The target is a PqqD family protein from Puniceicoccales.

Target sequence: MDQKQNTAIITLAGKKAELCFDRHARYRYGQMGGNLNALLTIPGQDYFQTIILIWAALDEQGRKTYPSADMLVDELTEQDERYEAVLQAAVNAGWFGKQSKKENS

The site is a surface of helices and loops, and the binder is an antibody Fv.

Starting design: VH: EVQLQQSGAELVRAGSSVKMSCKASGYNVTHSKINWVKQRPGQGLEWIGYIRFKKGKTKYNEKFKGKTTLTVDKSSSTAYMQLRSLTSEDSAVYFCARGGYAGLYRTLAYWGQGTTLTVSS VL: DIQMTQTTSSLSASLGDRVTISCRASQDISYFLNWYQQKPDGTVSLLIYYTDWLHSGVPSRFSGSGSGTDYSLTISNLEQEDIATYFCQQSYNYPLTFGGGTKLEIK

Predicted structure:
């Protein structure tokens, strides 16, 4: 019974947005140039990668409000407090893991 | 260069309060958070909580909620920890530590030198 | 809360040895495991994050491994400056929790 294990609720421009880290979000993250290793290991990539992460997890209405990840730049800041819930949801969804000898950077 | 400079050692009476400081330098503190960690001899390290400079938002380990208050002064880039109702169990070294970037949010990448607190009866 | 266990509280080894320090979590922590070094003067520094990623400036003789609940820190070619206490810490969930530490001495 792990309801909302792969979801987070954050406030964007004063309104609640529900993020869901499902397989479609994972696909959108990759399509937008998301790189989970870069998020974890490359200085300066964390802000950029987390913005893509949030955008990828928006529902359809959220993506209409923010048609691209760069539209979130003015809303989100470096080390934004909202990132804790976002990253935890992605962790819970199993996005952060190591594959055997395949994708090491 | 990131530096966290902590206030000096404290010797205080049981039942009183103490407030110690952690001054951050060498980076833009606006978006950072400062973690606090307790180390008693023989009990290892315990995470107390963190505070964000921007709005003073905190997260506490439940074990420490009634014991500690975290605050910040943005103009001096200084974080503070106040411990109340001191007992001998509060005698420890207290560290402040800064997290890293996004993938390292829960990693304590830079540490202060520690403040030794001794609580006397 | 996630409990972190380092069953070996102290170790003695010789210069040049390979040393392995173990850490176990009370649940799967999905590689969110960090290692810290505390020198005898009390100075604490990050060694390894996310199981096996070396923090900037850390010598390559330090390495990490593990998965699930079981993790290890390995120090190859032990040097005098490696006299320290080593702590693991899980970064999977709050509250952040540490192992009890392993004190390394050189005989």
């Amino acid at each position: 019974m792990d309801q909302k294990q792969n979801t987070a609720i954050i406030t964007l421009a004063g309104k609640k947005a529900e993020l869901c880290f499902d397989r479609h979000a994972r696909y959108r993250y990759g399509q937008m140039g998301g790189n989970l290793n870069a998020l974890l290991t490359i200085p300066g990539q964390d802000y950029f990668q987390t913005i893509i992460l949030i955008w990828a997890a928006l529902d359809e209405q959220g993506r209409k409000t923010y048609p691209s990840a760069d539209m979130l730049v003015d809303e989100l800041t470096e080390q934004d407090e909202r990132y804790e819930a976002v990253l935890q949801a992605a962790v819970n969804a199993g996005w952060f893991g190591k594959q055997s000898k395949k994708e090491n950077s | 260069e990131v530096q966290l400079q902590q206030s000096g050692a404290e010797l205080v009476r049981a039942g009183s309060s103490v407030k110690m400081s952690c001054k951050a330098s060498g980076y833009n503190v606006t978006h950072s958070k400062i973690n606090w960690v307790k180390q008693r001899p023989g009990q290892g390290l315990e995470w107390i909580g963190y505070i964000r400079f921007k709005k003073g938002k905190t997260k506490y380990n439940e074990k420490f909620k009634g014991k500690t208050t975290l605050t910040v002064d943005k103009s001096s880039s200084t974080a503070y920890m106040q411990l109340r109702s001191l007992t001998s169990e509060d005698s420890a070294v207290y560290f402040c530590a800064r997290g890293g970037y996004a993938g390292l949010y829960r990693t304590l990448a830079y540490w202060g030198q520690g403040t030794t607190l001794t609580v006397s009866s | 809360d996630i409990q972190m266990t380092q069953t070996t509280s102290s170790l003695s080894a010789s210069l040049g040895d390979r040393v392995t320090i173990s850490c176990r979590a009370s649940q799967d922590i999905s590689y969110f495991l960090n290692w810290y070094q505390q020198k005898p003067d009390g100075t604490v520094s990050l060694l390894i994050y996310y199981t096996d990623w070396l923090h900037s400036g850390v010598p390559s003789r330090f390495s990490g491994s593990g998965s699930g609940t079981d993790y290890s820190l390995t120090i190859s070619n032990l040097e005098q400056e490696d006299i320290a206490t080593y702590f693991c810490q899980q970064s999977y969930n709050y509250p952040l929790t540490f192992g009890g530490g392993t004190k390394l001495e050189i005989k």

Binder residues carry H: or L: for the heavy or light chain and are numbered sequentially along each; target residues have no prefix. The site spans parts of Leu39 to Thr50 and Thr77 to Gln99. Every structure and outcome here is a computed prediction, and none comes from an assay. Each candidate is built on the incumbent, the best design so far, and compared with it.

The first candidate changes H:Ala102 to Asn in CDR-H3. The starting design cannot be placed reliably on the target, so the alanine has no known contacts. The mutation likely favors complex formation and is kept. The asparagine rests against Asp46, where a polar amide plausibly suits the acid better than a methyl group does.

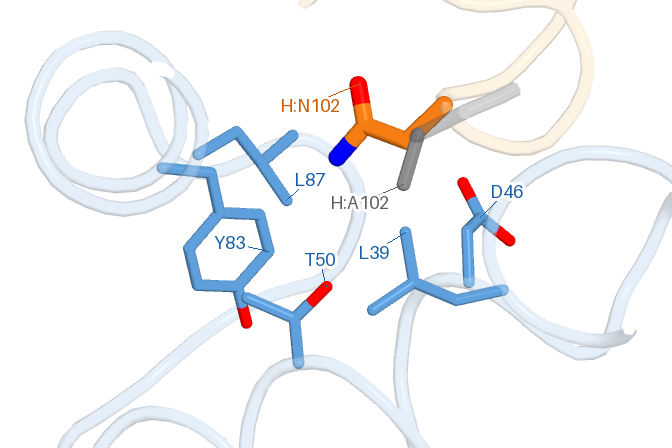
H:Ala102 to Asn near Asp46 and Tyr83, with the old side chain gray, the new one orange and target residues blue. Dashes in these pictures mark polar contacts in a single prediction; only those that persist from model to model count as bonds in the text.

L:Phe32, in CDR-L1, lies against Leu40, Val91 and Phe96. If the binder takes on L:Phe32 to Met, its engagement will likely be impaired, so the incumbent stands. Methionine loses Leu40, which H:Leu104 picks up, and L:Tyr49 loses its hydrogen bond to the Thr41 backbone. A flexible chain probably fills this hydrophobic patch less well than a ring.

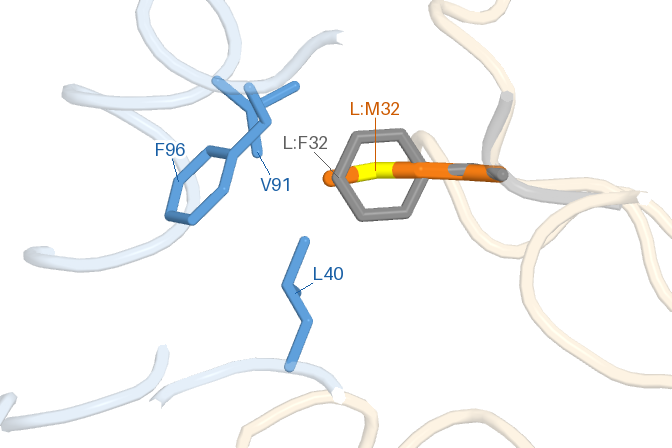
L:Phe32 to Met beside Leu40, Val91 and Phe96.

The next candidate combines H:His31 to Glu, H:Arg52 to Tyr, H:Tyr105 to Arg and L:Tyr92 to Arg. The old heavy-chain residues touch, respectively, Gln79, Glu81, and Leu40 with Leu87; L:Tyr92 contacts Val91 and bonds through its backbone to Gln88. Applied to the incumbent, the set is predicted to favor binding, and all four are kept. H:Arg105 now forms a salt bridge with Asp46, hydrogen-bonds to the Glu78 backbone and leans on Tyr83. The other three retain their partners, and L:Asn93 gains a hydrogen bond to Gln88. Positive charge may suit this acidic area, but no single mutation can take the credit.

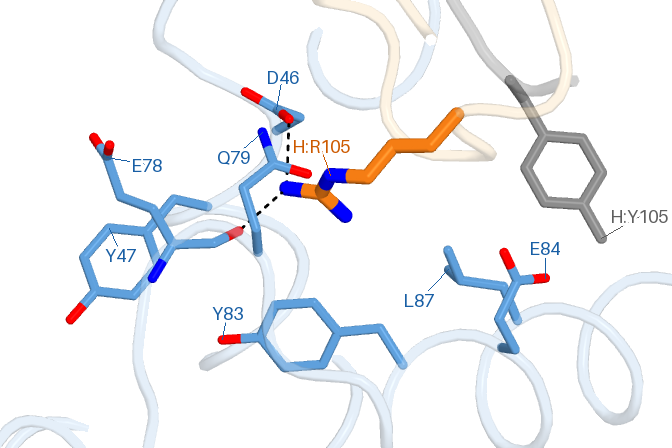
H:Tyr105 to Arg among Asp46, Glu78, Tyr83 and Leu87.

In CDR-L2, L:Tyr50 touches Leu40 and Lys98 and hydrogen-bonds to the Gly97 backbone. The L:Tyr50 to Asn variant is predicted to bind less tightly than the incumbent, and is dropped. Asparagine manages only a hydrogen bond to the Leu40 backbone, apparently being too short to cover the leucine and reach the loop.

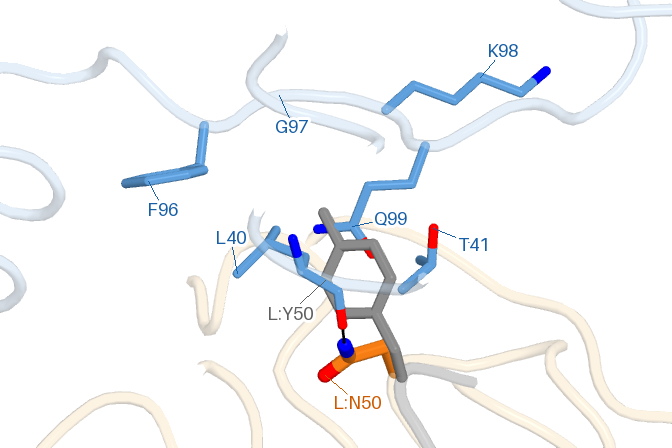
L:Tyr50 to Asn with Leu40, Gly97 and Lys98.

L:Tyr31, in CDR-L1, rests on Gly97 and Lys98. L:Tyr31 to Asp is worth a look, because it is predicted to improve binding, and it joins the incumbent. Aspartate keeps only Gly97, while L:Tyr50 and L:Asp52 also lose hold of Lys98. These contacts do not explain the gain, though an acid near a lysine may be electrostatically favorable.

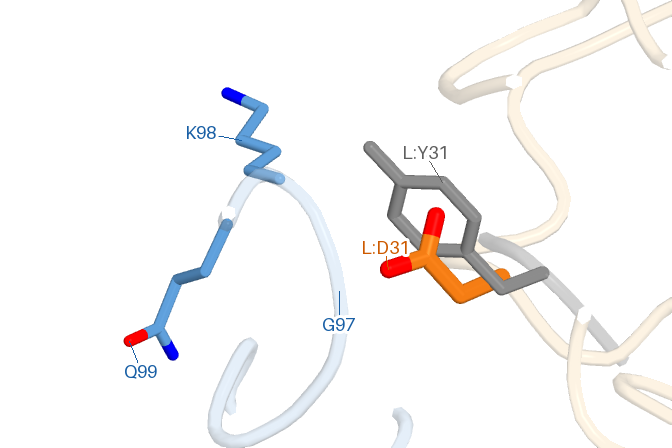
L:Tyr31 to Asp beside Gly97, Lys98 and Gln99.

The framework residue L:Tyr49 lies against Thr41 and hydrogen-bonds to its backbone. For the L:Tyr49 to Gln variant, predicted binding persists unchanged, and the incumbent stays. Glutamine makes no lasting contact, which suggests that the tyrosine's hold on Thr41 is dispensable.

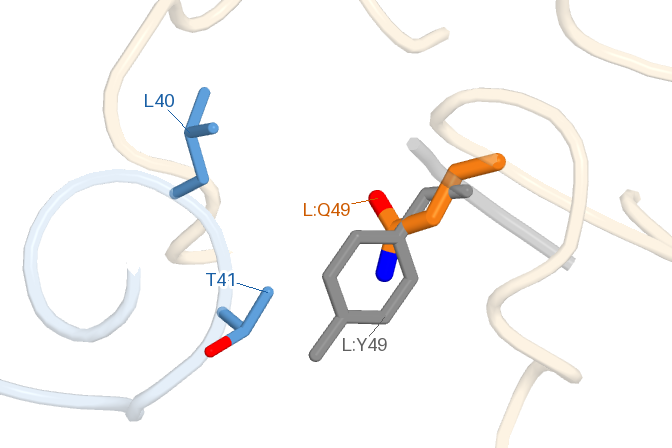
L:Tyr49 to Gln near Leu40 and Thr41.

L:Phe32 to Met returns on the current incumbent, where the ring still sits against Leu40, Val91 and Phe96. The mutation likely disfavors complex formation by a wide margin and is rejected. The binder no longer settles into a dependable pose, so the ring appears to anchor the interface.

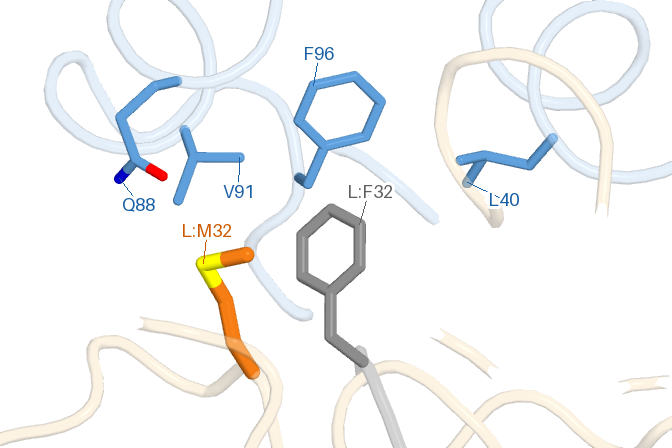
L:Phe32 to Met with Leu40, Gln88, Val91 and Phe96.

L:Trp53, in CDR-L2, touches Thr41. If the binder takes on L:Trp53 to Asn, its engagement will likely be enhanced, and this candidate becomes the incumbent. Asparagine touches the same threonine. A small polar group may fit this spot better than a bulky, mostly hydrophobic ring.

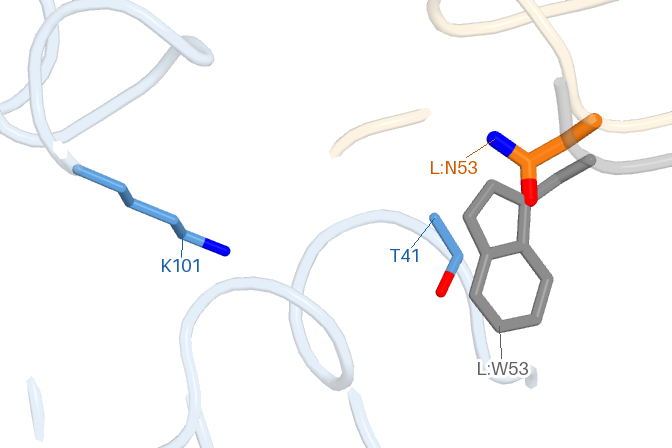
L:Trp53 to Asn near Thr41 and Lys101.

Another candidate joins H:Glu31 to Asn, H:Lys55 to Asn, H:Asn102 to Gly and H:Arg105 to Gln. Beforehand, H:Glu31 touches Gln79, H:Lys55 grazes Glu81, H:Asn102 hydrogen-bonds to the side chain and backbone of Asp46, and H:Arg105 leans on Tyr83. Applied to the incumbent, the set is predicted to be binding-neutral and is not adopted. H:Asn31 shifts to Thr77 and Glu78, H:Gly102 bonds backbone to backbone with Glu78, and H:Asn55 and H:Gln105 only brush the target. New hydrogen bonds from the H:Lys33 and H:Gly100 backbones to Gln79, and a salt bridge from H:Lys57 to Glu81, may offset the loss of Asp46.

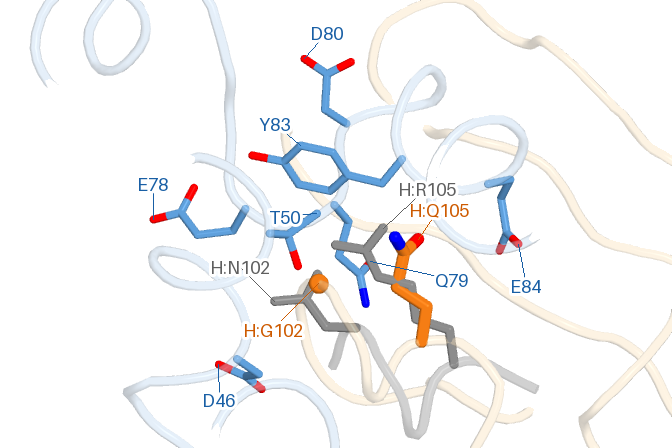
H:Asn102 to Gly and H:Arg105 to Gln with Asp46, Glu78, Gln79 and Tyr83.

Next come H:Tyr52 to Trp, H:Tyr101 to His, L:Tyr50 to Lys and L:Arg92 to Asn. The heavy-chain tyrosines touch Glu81 and Gln79 respectively, L:Tyr50 holds Leu40 and the Gly97 backbone, and L:Arg92 meets Val91 and Gln88. This variant is expected to bind far less tightly than the incumbent, and is discarded. H:Trp52 moves to Gln79, H:His101 only skims Pro43 and Asp46, L:Lys50 keeps Leu40 but bonds to the Phe96 backbone, and L:Asn92 loses Val91. H:Asn102 also loosens on Asp46, and H:Arg105 leaves Tyr83. Both chains seem unsettled, and the blame cannot be placed on one mutation.

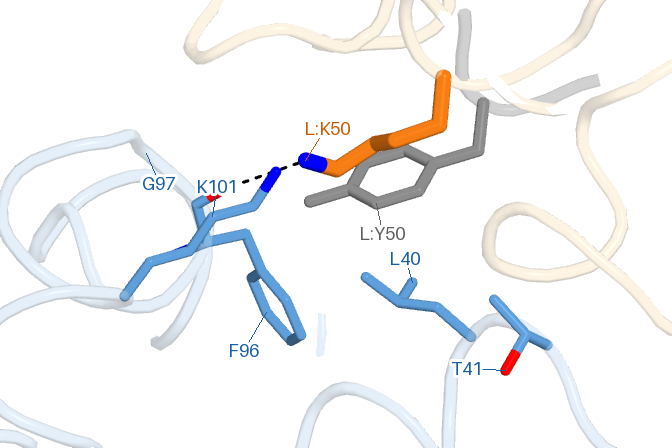
L:Tyr50 to Lys with Leu40, Phe96 and Gly97.

H:Lys55, in CDR-H2, just reaches Glu81. H:Lys55 to Asn alone is worth a look, because it is not predicted to move binding, which leaves the incumbent in place. Asparagine gains a hydrogen bond to Glu81, perhaps merely replacing the lysine's loose charge attraction.

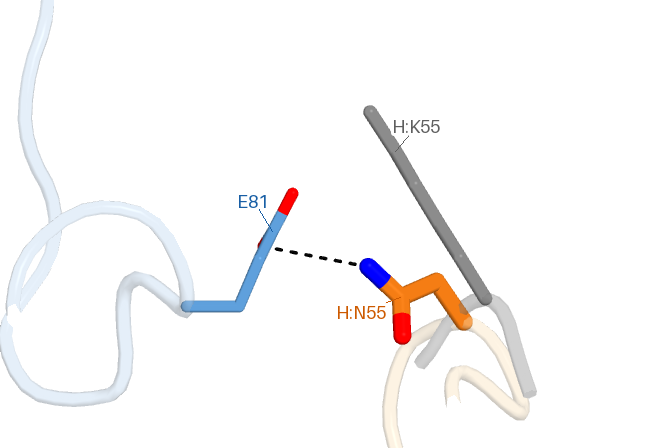
H:Lys55 to Asn beside Glu81.

H:Glu31, in CDR-H1, rests on Gln79. For the H:Glu31 to His variant, which restores the starting residue, computed binding deteriorates, so glutamate stays. Histidine touches Thr77 as well as Gln79, and the contacts leave the decline unexplained. The reversal does suggest that glutamate contributed to the combination that introduced it.

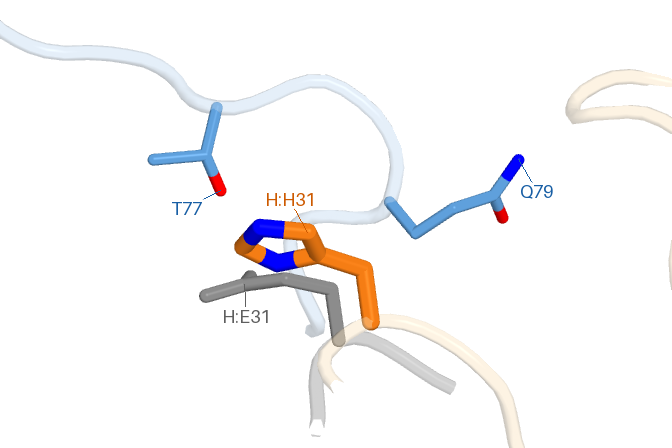
H:Glu31 to His with Thr77 and Gln79.

H:Tyr52, in CDR-H2, lies against Glu81. H:Tyr52 to Phe likely leaves complex formation unaffected and is not carried forward. Phenylalanine keeps Glu81 and adds Glu84, so the hydroxyl seems to matter little.

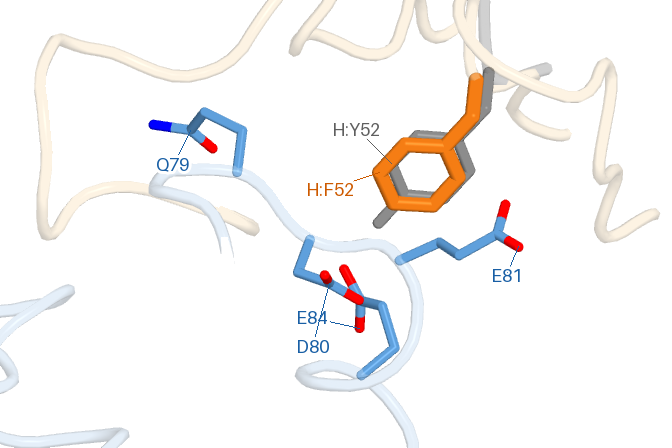
H:Tyr52 to Phe near Glu81 and Glu84.

L:Asn53 sits against Thr41. If the binder takes on L:Asn53 to Leu, its engagement will likely be impaired, so asparagine remains. Leucine still touches Thr41, but L:Tyr49 and H:Asn102 lose their hydrogen bonds to the target backbone, and H:Tyr101 slides from Gln79 to Pro43. Leucine is close to asparagine in size, so together with the tryptophan result this points to polarity as the useful property.

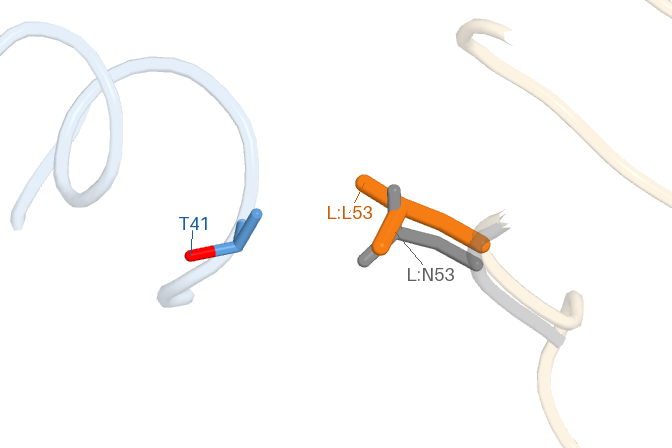
L:Asn53 to Leu beside Thr41.

H:Tyr101, in CDR-H3, touches Gln79. Applied to the incumbent, H:Tyr101 to Arg is expected to be binding-neutral, and tyrosine is retained. Arginine forms salt bridges with Asp46 and Glu78, H:Asn102 rearranges its bonding to Asp46, and the L:Tyr94 backbone reaches Gln3. The cost of pulling charged groups out of water may cancel what the salt bridges offer.

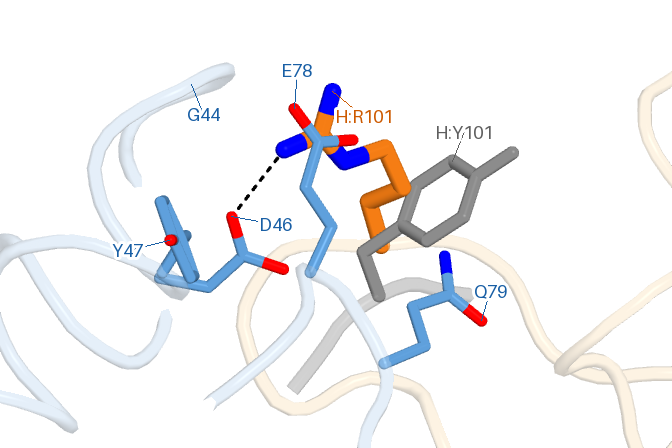
H:Tyr101 to Arg with Asp46, Glu78 and Gln79.

In CDR-L3, L:Tyr94 lies against Glu84 and hydrogen-bonds to it. Taken alone, the L:Tyr94 to Leu variant is predicted to bind about as tightly as the incumbent, which stays. Leucine finds no stable partner, H:Asn102 loses the Asp46 backbone and H:Arg105 leaves Tyr83. These contacts seem to carry little weight here.

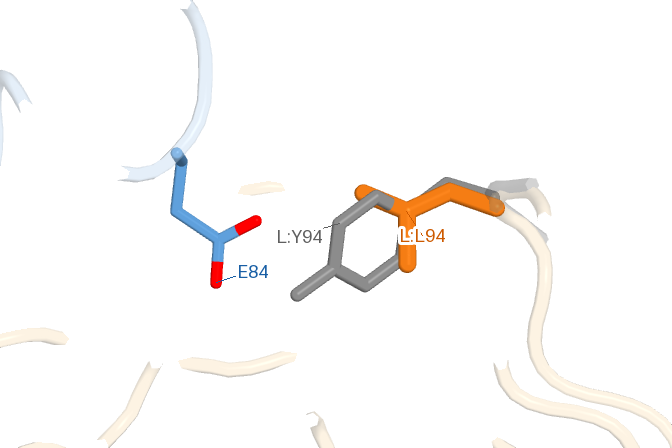
L:Tyr94 to Leu beside Glu84.

L:Tyr49 still touches Thr41 and bonds to its backbone. L:Tyr49 to His is worth a look, because it is predicted to leave binding where it was; the incumbent is unchanged. Histidine only grazes Leu40 and Thr41, while H:Asn102 trades its bond to the Asp46 backbone for contacts with Pro43 and Gly44. As with glutamine, the position appears tolerant.

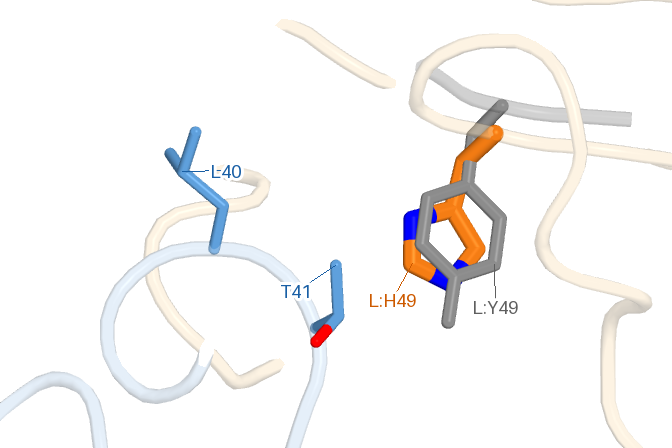
L:Tyr49 to His near Leu40 and Thr41.

The best design overall carries H:Glu31, H:Tyr52, H:Asn102, H:Arg105, L:Asp31, L:Asn53 and L:Arg92. It is predicted to bind far better than the start, with moderate confidence in the modelled interface.

Final design: VH: EVQLQQSGAELVRAGSSVKMSCKASGYNVTESKINWVKQRPGQGLEWIGYIYFKKGKTKYNEKFKGKTTLTVDKSSSTAYMQLRSLTSEDSAVYFCARGGYNGLRRTLAYWGQGTTLTVSS VL: DIQMTQTTSSLSASLGDRVTISCRASQDISDFLNWYQQKPDGTVSLLIYYTDNLHSGVPSRFSGSGSGTDYSLTISNLEQEDIATYFCQQSRNYPLTFGGGTKLEIK

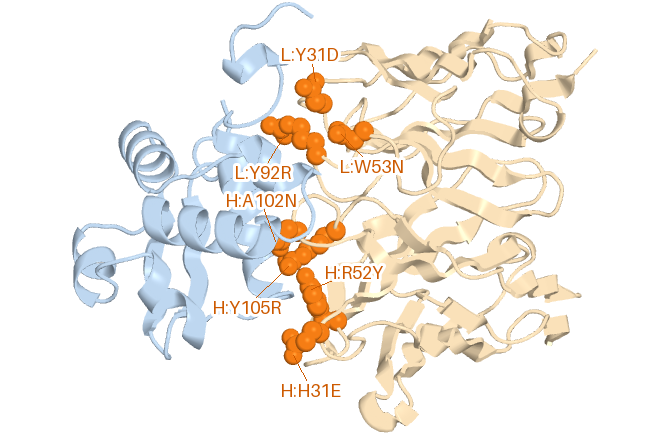
The whole final complex, with the target pale blue, the binder pale orange and side chains that differ from the start as orange spheres.

On this target, the predictions favor aromatic cover for the hydrophobic patch: L:Phe32 on Leu40, Val91 and Phe96, and L:Tyr50 spanning Leu40 and the Gly97 backbone. Around that core they favor polar side chains: L:Asn53 at Thr41, H:Asn102 at Asp46, H:Glu31 at Gln79, and L:Asp31, which forms a salt bridge with Lys98 in the final model. H:Lys33 and H:Arg106 pair with Glu84, and H:Arg106, L:Arg92 and L:Asn93 hydrogen-bond to Gln88, although the individual worth of these contacts is untested.

The predictions argue against methionine at L:32, asparagine at L:50, tyrosine at L:31, histidine at H:31 and hydrophobic side chains at L:53. They tolerate the single substitutions tried at L:49, L:94, H:52, H:55 and H:101, where an added hydrogen bond or salt bridge brings no clear gain in predicted binding.